Changing a nanobody against a phage DNA binding protein

The starting design was a 125-residue nanobody that lay across a mostly helical surface of a DNA binding protein from an unclassified Caudoviricetes phage.

Target (possibly a single domain): MSEQTPYPQNRRLADARDDILTVHEFLDWCESQDIVLATPDDRDRLVKISEDTVTLVERSFGIDSAAVEAERRAMLESLRRPA

Starting nanobody: EVQLLESGGGLVQPGGSLRLSCAASGRISYDQNLGWFRQAPGKGREFVATISWSSGNPYYGDSVKGRFTISRDNSKNTAYLQMNSLRAEDTAVYYCAAIDFDVDDSDDLEDNIYWGQGTQVTVSS

This is the structural model for those sequences.
Amino acid sequence: MSEQTPYPQNRRLADARDDILTVHEFLDWCESQDIVLATPDDRDRLVKISEDTVTLVERSFGIDSAAVEAERRAMLESLRRPA
Amino acid sequence: EVQLLESGGGLVQPGGSLRLSCAASGRISYDQNLGWFRQAPGKGREFVATISWSSGNPYYGDSVKGRFTISRDNSKNTAYLQMNSLRAEDTAVYYCAAIDFDVDDSDDLEDNIYWGQGTQVTVSS
């Protein structure tokens, strides 16, 4: 394993892949039980989160979803060059 | 292990449209993309479009941006490529691809692509 990688966020995602899937399975189970994620608003009322679940879970693992997408775009661009 | 089956190719006139389908026979992982590459006679394989299975975010090659649209239907385990405003230079064998971005260190992404058998698209008068 290299200490330096050009795609560090993609590496983090790949390394956490199985754990992330397990968290998604738990969240799916929560949904089936009418259990939702919520945070307090300015008046201390609980409001269901509006953040996309994929982005939320990745963020909890220290992963920036936008950075992953940018890195994957760069990986795909490298395939096009050799042609 | 995933197997990919493309369909929807054929002969079409310039300016016409086609829709390609790629049905996966196995599970598409959270961190994978489905996409298309194409190969015209006598040249190398060219990236066309990809879609993130988890987020649905698309990405297009420059030569097709604005004319092609990639989408997915999770319930059918299928990705679609809508090709509009077709030109003669779009003539190629189109390969569906499952792209696994779990590449280690210096590994080439090309080694982590699972290819379909290809479908011919011909744009001719």

Numbering runs sequentially along each chain, with no antibody scheme. All structures and binding effects here came from computer models, and none was measured.

In CDR3, D100, D102 and D104 formed salt bridges with the target's R11 and R17, while F101 and L109 rested against its M75 and L76. CDR1 placed Y30 near target H24 and E58, and D31 against target R17. From CDR2, Y59 lay along target R73, L76 and E77, with framework F47 and F37 covering target L76 and L79. Each mutant was made from the best design so far, called the reference, and compared with it. All changes were to the nanobody.

1. S29->I/S55->V/F101->G was predicted to be strongly deleterious. The mutant could not be placed reliably on the target. Neither serine had made much contact, whereas F101 had lain against target R72, M75 and L76. Losing that ring was the likeliest cause, though three simultaneous changes could not establish it.

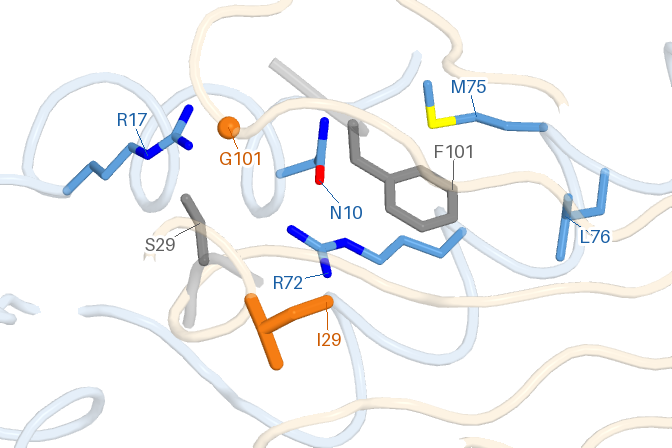
F101->G and S29->I overlaid on the earlier pose, with old side chains gray, new ones orange, and target N10, R17, R72, M75 and L76 blue. These views use one predicted model apiece and draw its polar contacts as dashes; the text goes by what most predictions agree on, which may be fewer bonds.

2. S29->F/N57->S was predicted to be neutral. S29 in CDR1 had only grazed target R17, and phenylalanine found no lasting partner. Position 57 in CDR2 brushed target E69 with either side chain. The salt bridge from D104 to target R11 dropped out without evident cost, and the reference stayed.

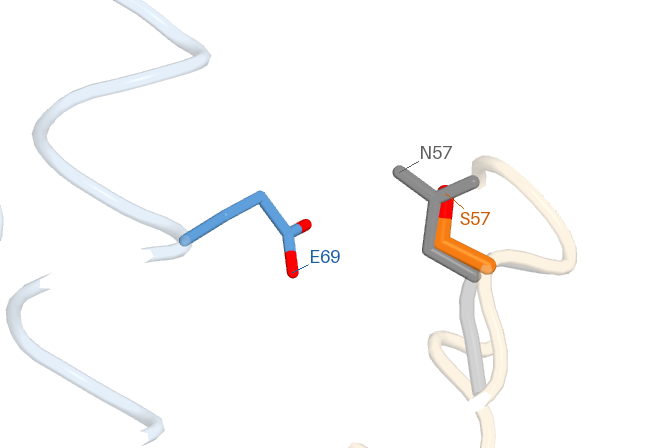
N57->S beside target E69.

3. Q32->E/Y59->K was predicted to diminish binding. Position 32 had no stable contact before or after. Y59 had covered target R73, L76 and E77 and hydrogen bonded to E77 and R80, while lysine formed a salt bridge with target E69 instead. Framework D62 also lost its bridge to target R80. The new charge pair probably could not replace a broad aromatic surface.

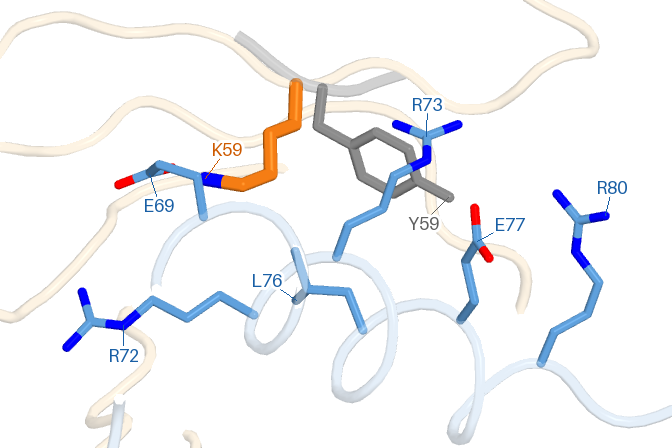
Y59->K with target E69, R72, R73, L76, E77 and R80.

4. N57->T/D100->K/I113->N was predicted to diminish binding sharply. No dependable pose emerged. N57 and I113 had been marginal contacts, but D100 had paired with target R17. Putting a positive charge beside that arginine plausibly turned attraction into repulsion, although this change was not tested alone.

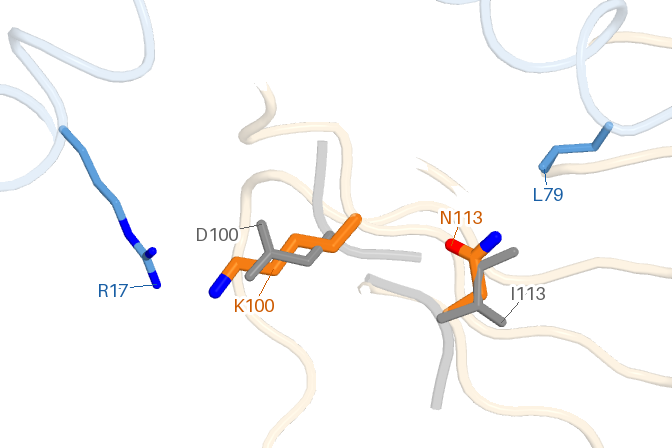
D100->K and I113->N with target R17 and L79.

5. S55->D/L109->V was predicted to be deleterious. The pose was uncertain, so only the old contacts offered clues. L109 had reached target M75, L76 and L79, and the shorter valine may have fallen short of this nonpolar patch. S55 had lacked a regular partner, and any cost of the added acid could not be separated out.

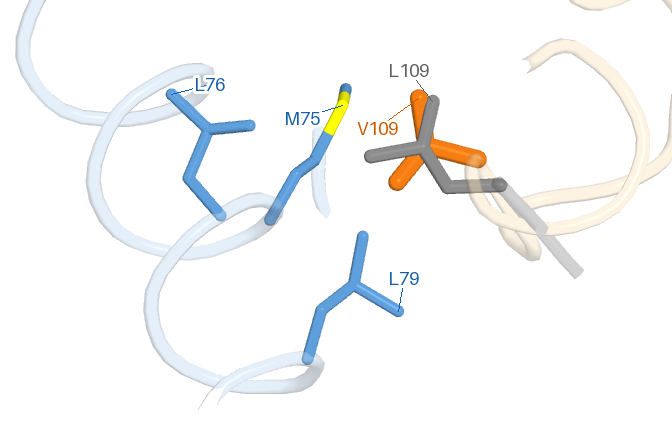
L109->V with target M75, L76 and L79.

6. For Y30->F/E110->D, the prediction was diminished binding. Y30 had touched target I20, L21, H24 and V54 and hydrogen bonded to E58. Phenylalanine, lacking the hydroxyl, sat against target R17 and L21 in a shifted pose, while D110 still met target L79. The hydrogen bonds from D31 to target R72 and from Y59 to target E77 were lost. Either change could have caused the shift.

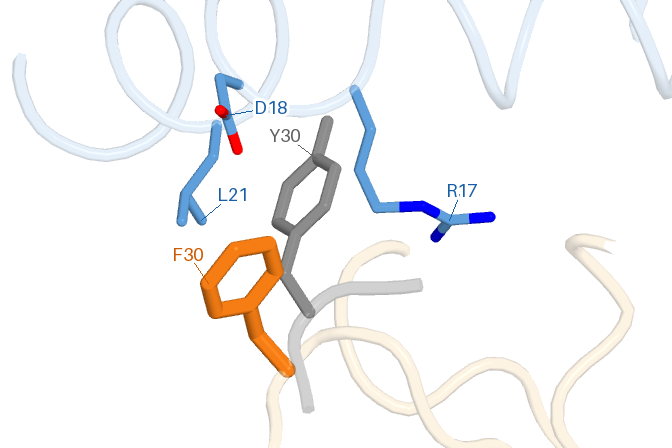
Y30->F with target R17, D18 and L21, the earlier binder overlaid on the new pose.

7. F101->G alone was predicted to be strongly deleterious. Once more the model found no convincing pose, so this change was enough to account for mutant 1. Glycine removed the ring that had met target R72, M75 and L76. It may also have loosened the backbone that hydrogen bonded to target N10.

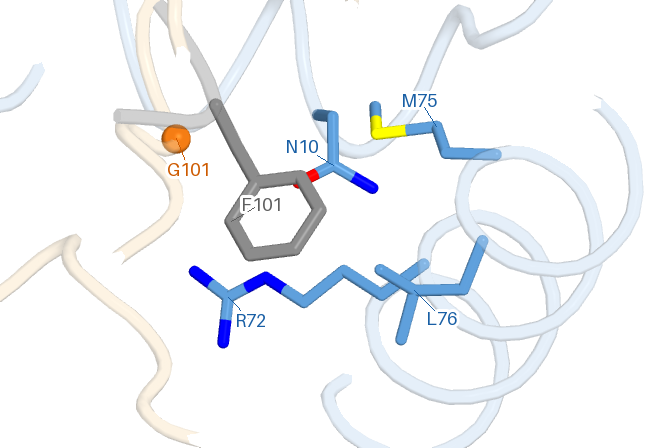
F101->G with target N10, R72, M75 and L76.

8. S29->W/I113->Y was predicted to be deleterious. The original residues had made only glancing contact, S29 with target R17 and I113 with target L79, and the mutant had no trustworthy pose. Crowding by the larger rings was possible, but phenylalanine had been tolerated at 29, and the contacts did not settle the cause.

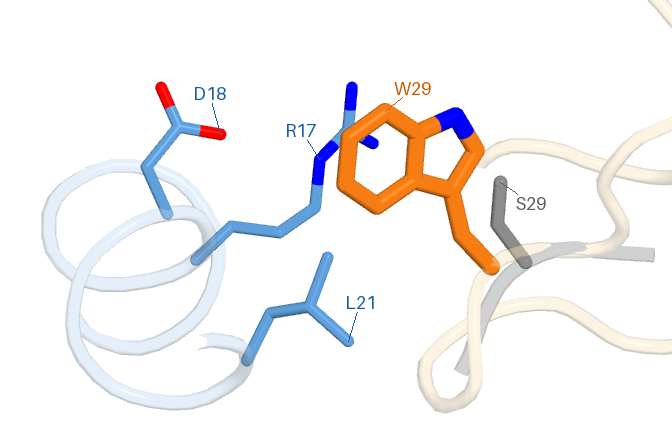
S29->W with target R17, D18 and L21.

9. Y59->L/I99->P/F101->M was predicted to diminish binding. M101 kept the backbone bond to target N10 and the contacts with R72 and L76, but missed M75. P99 leaned on target L76. L59 moved toward target E69 and R72, giving up the tyrosine's hydrogen bonds. In the shifted pose, D62 lost target R80 and came close to target E77, a like charge. As in mutant 3, replacing Y59 may have unsettled this edge.

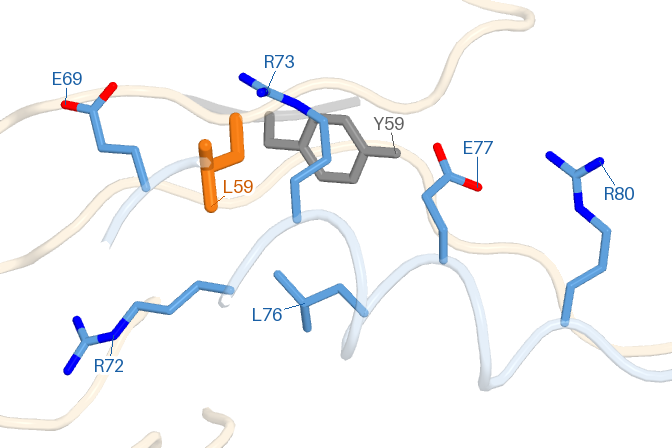
Y59->L with target E69, R72, R73, L76, E77 and R80.

10. E110->L was predicted to boost binding. Both side chains at this CDR3 position touched target L79, but leucine offered a nonpolar partner, probably avoiding the cost of holding a charge against a greasy surface. S106 also gained contact with target M75, while V103 lost a backbone bond to target R11. This mutant became the reference.

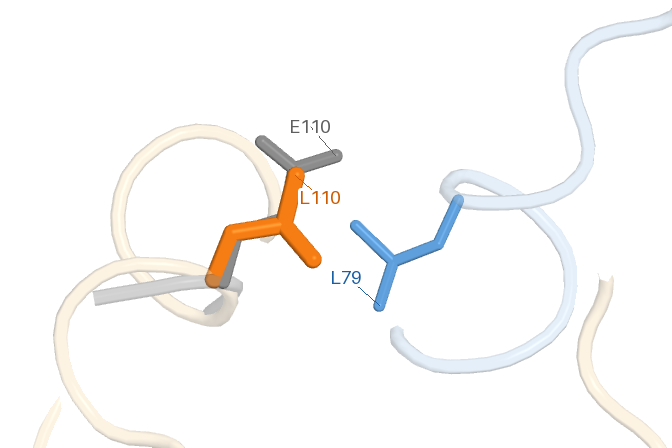
E110->L beside target L79.

11. F101->L/D102->Y/L109->F was predicted to be strongly deleterious. No reliable pose was found. Together the changes removed the ring at 101, took away the acid that bridged target R11 and R17, and enlarged the side chain against target M75 and L79. Any of these could have contributed.

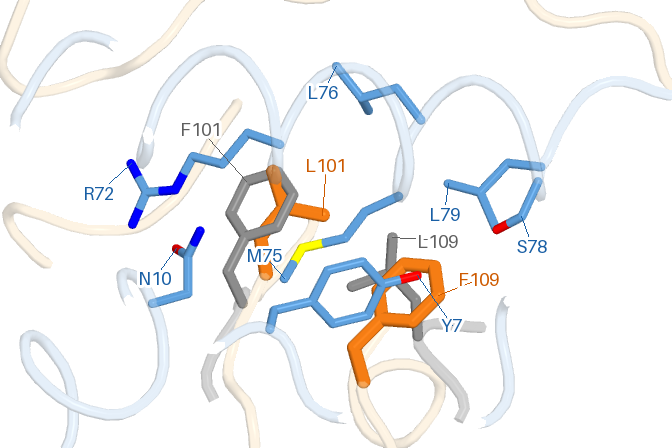
F101->L and L109->F with target Y7, N10, R72, M75, L76, S78 and L79.

12. With L109->H, binding was predicted to diminish greatly. Leucine had nestled against target M75 and L79, whereas histidine held no consistent contact. The loop's other contacts changed too, with F101 losing its bond to target N10 and D102 its bridge to target R11. Since mutants carrying valine or phenylalanine had also fared poorly, leucine's shape probably mattered along with its nonpolar character.

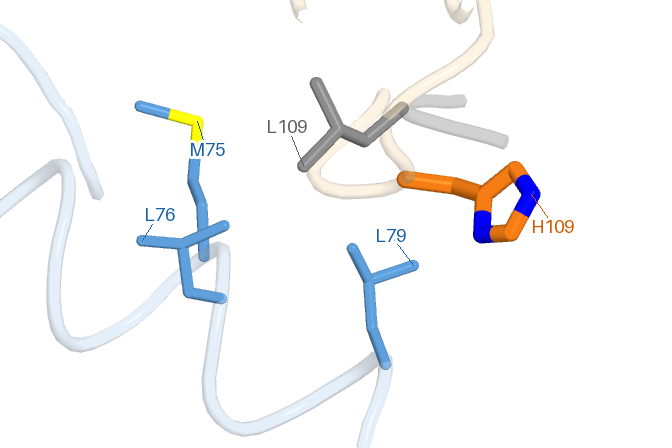
L109->H with target M75, L76 and L79.

13. S55->R/S106->P was predicted to be beneficial. S55 had just skimmed target E69. Arginine reached much farther, forming salt bridges with target D52 and E58, hydrogen bonding to T55 and S65, and touching V54. Its length and charge seemed to suit this acidic area, which may also have disfavored the aspartate in mutant 5. P106 kept contact with target M75 and S78, added Y7, and may have stiffened CDR3. The two effects were not separated, and both changes entered the reference.

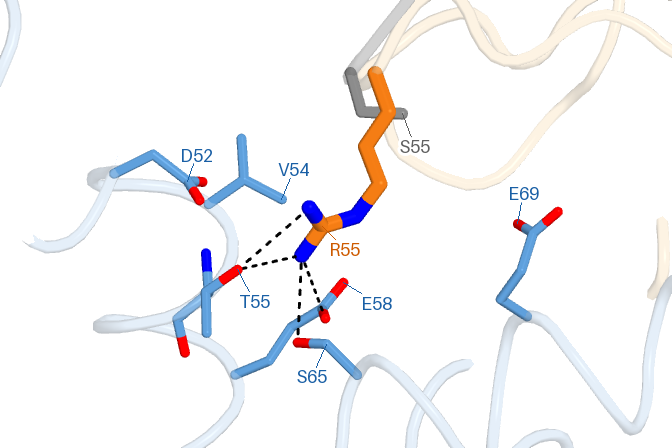
S55->R with target D52, V54, T55, E58, S65 and E69.

14. Y30->L was predicted to be neutral. Tyrosine had contacted target L13, I20, H24, V54 and E58, and leucine retained only H24. The tyrosine's extensive contacts thus appeared dispensable in this reference, perhaps because R55 now also engaged target V54 and E58. The change was not kept.

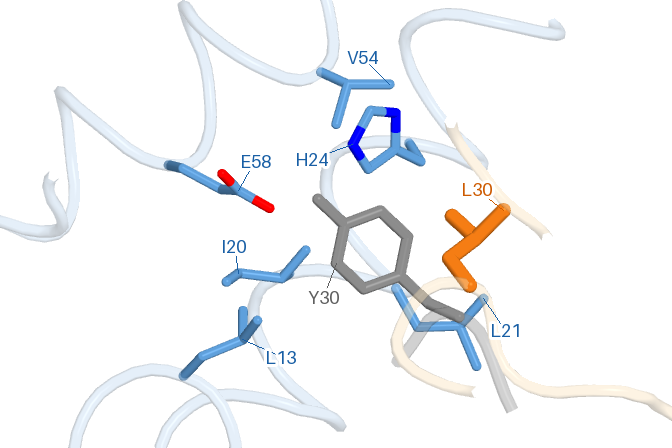
Y30->L with target L13, I20, L21, H24, V54 and E58.

15. Y30->N was likewise predicted to leave binding about the same. Asparagine scarcely reached target H24, and N57 picked up contact with target E69. Even a small polar residue was tolerated, suggesting that position 30 carried little of the interface here. The reference stayed.

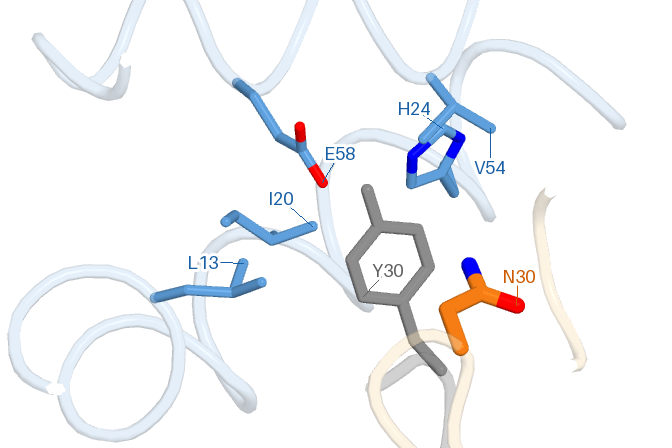
Y30->N with target L13, I20, H24, V54 and E58.

16. The prediction for Y30->K/S54->G/D107->K was a boost in binding. K30 lay against target H24, and G54, like the serine, only brushed target V54. K107 gave up the aspartate's salt bridge with target R81 and found no new partner, and R55 lost its bridge to target D52. These contacts did not explain the gain. Added positive charge may have suited the acid-rich target, but no single change could be credited. All three joined the reference.

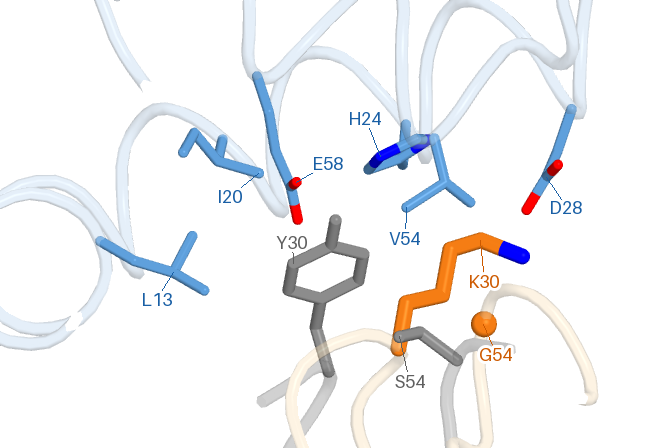
Y30->K and S54->G with target L13, I20, H24, D28, V54 and E58.

17. G54->S/P106->L/L110->S was predicted to be strongly deleterious. The restored S54 made no lasting contact. L106 lost the proline's hold on target Y7, M75 and S78, and S110 was left hardly touching target L79. The loss of nonpolar packing at those CDR3 positions was the likely cause, even though L109 gained contact with target M75 and L76. The reference stayed.

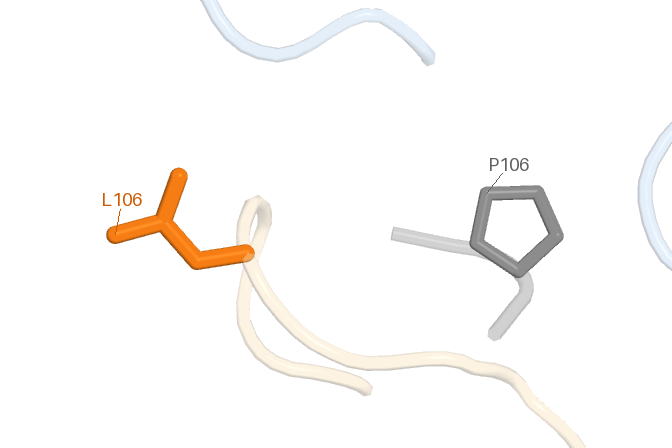
P106->L with the earlier binder overlaid on the new pose, and no target residue near enough to draw.

The best design was mutant 16, carrying Y30->K/S54->G/S55->R/S106->P/D107->K/E110->L. It was predicted to bind far better than the start, with a confidently modelled interface.

Final nanobody: EVQLLESGGGLVQPGGSLRLSCAASGRISKDQNLGWFRQAPGKGREFVATISWGRGNPYYGDSVKGRFTISRDNSKNTAYLQMNSLRAEDTAVYYCAAIDFDVDDPKDLLDNIYWGQGTQVTVSS

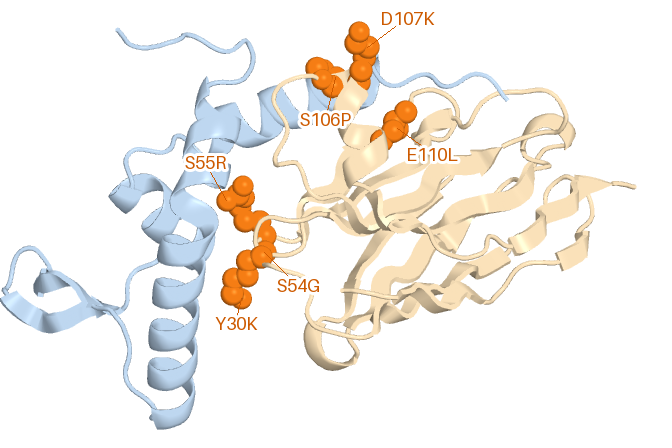
The final complex, with the target pale blue, the nanobody pale orange, and side chains that differ from the start as orange spheres.

For this target, the predictions favored nonpolar cover over its M75, L76 and L79. Single changes gave the clearest support, for keeping F101 and L109 in the nanobody and placing leucine at 110. L109 had no steady contact in the final model, so it may also help shape the loop. Proline at 106, against target Y7 and M75, was favored as part of a pair.

Around that patch, the models favored matching local charge: nanobody acids at 31, 100, 102 and 104 facing the target's R11 and R17, and arginine at 55 facing its E58 and E69. They also favored keeping Y59 along target R73 to E77. The evidence for these came from contacts and combined changes, so it was less direct. Position 30 accepted varied side chains once R55 was present.

The predictions argued most clearly against glycine at 101 and histidine at 109. More tentatively, they disfavored a positive charge facing target R17, an acid at 55, replacing Y59, and charged or small polar side chains against target L79.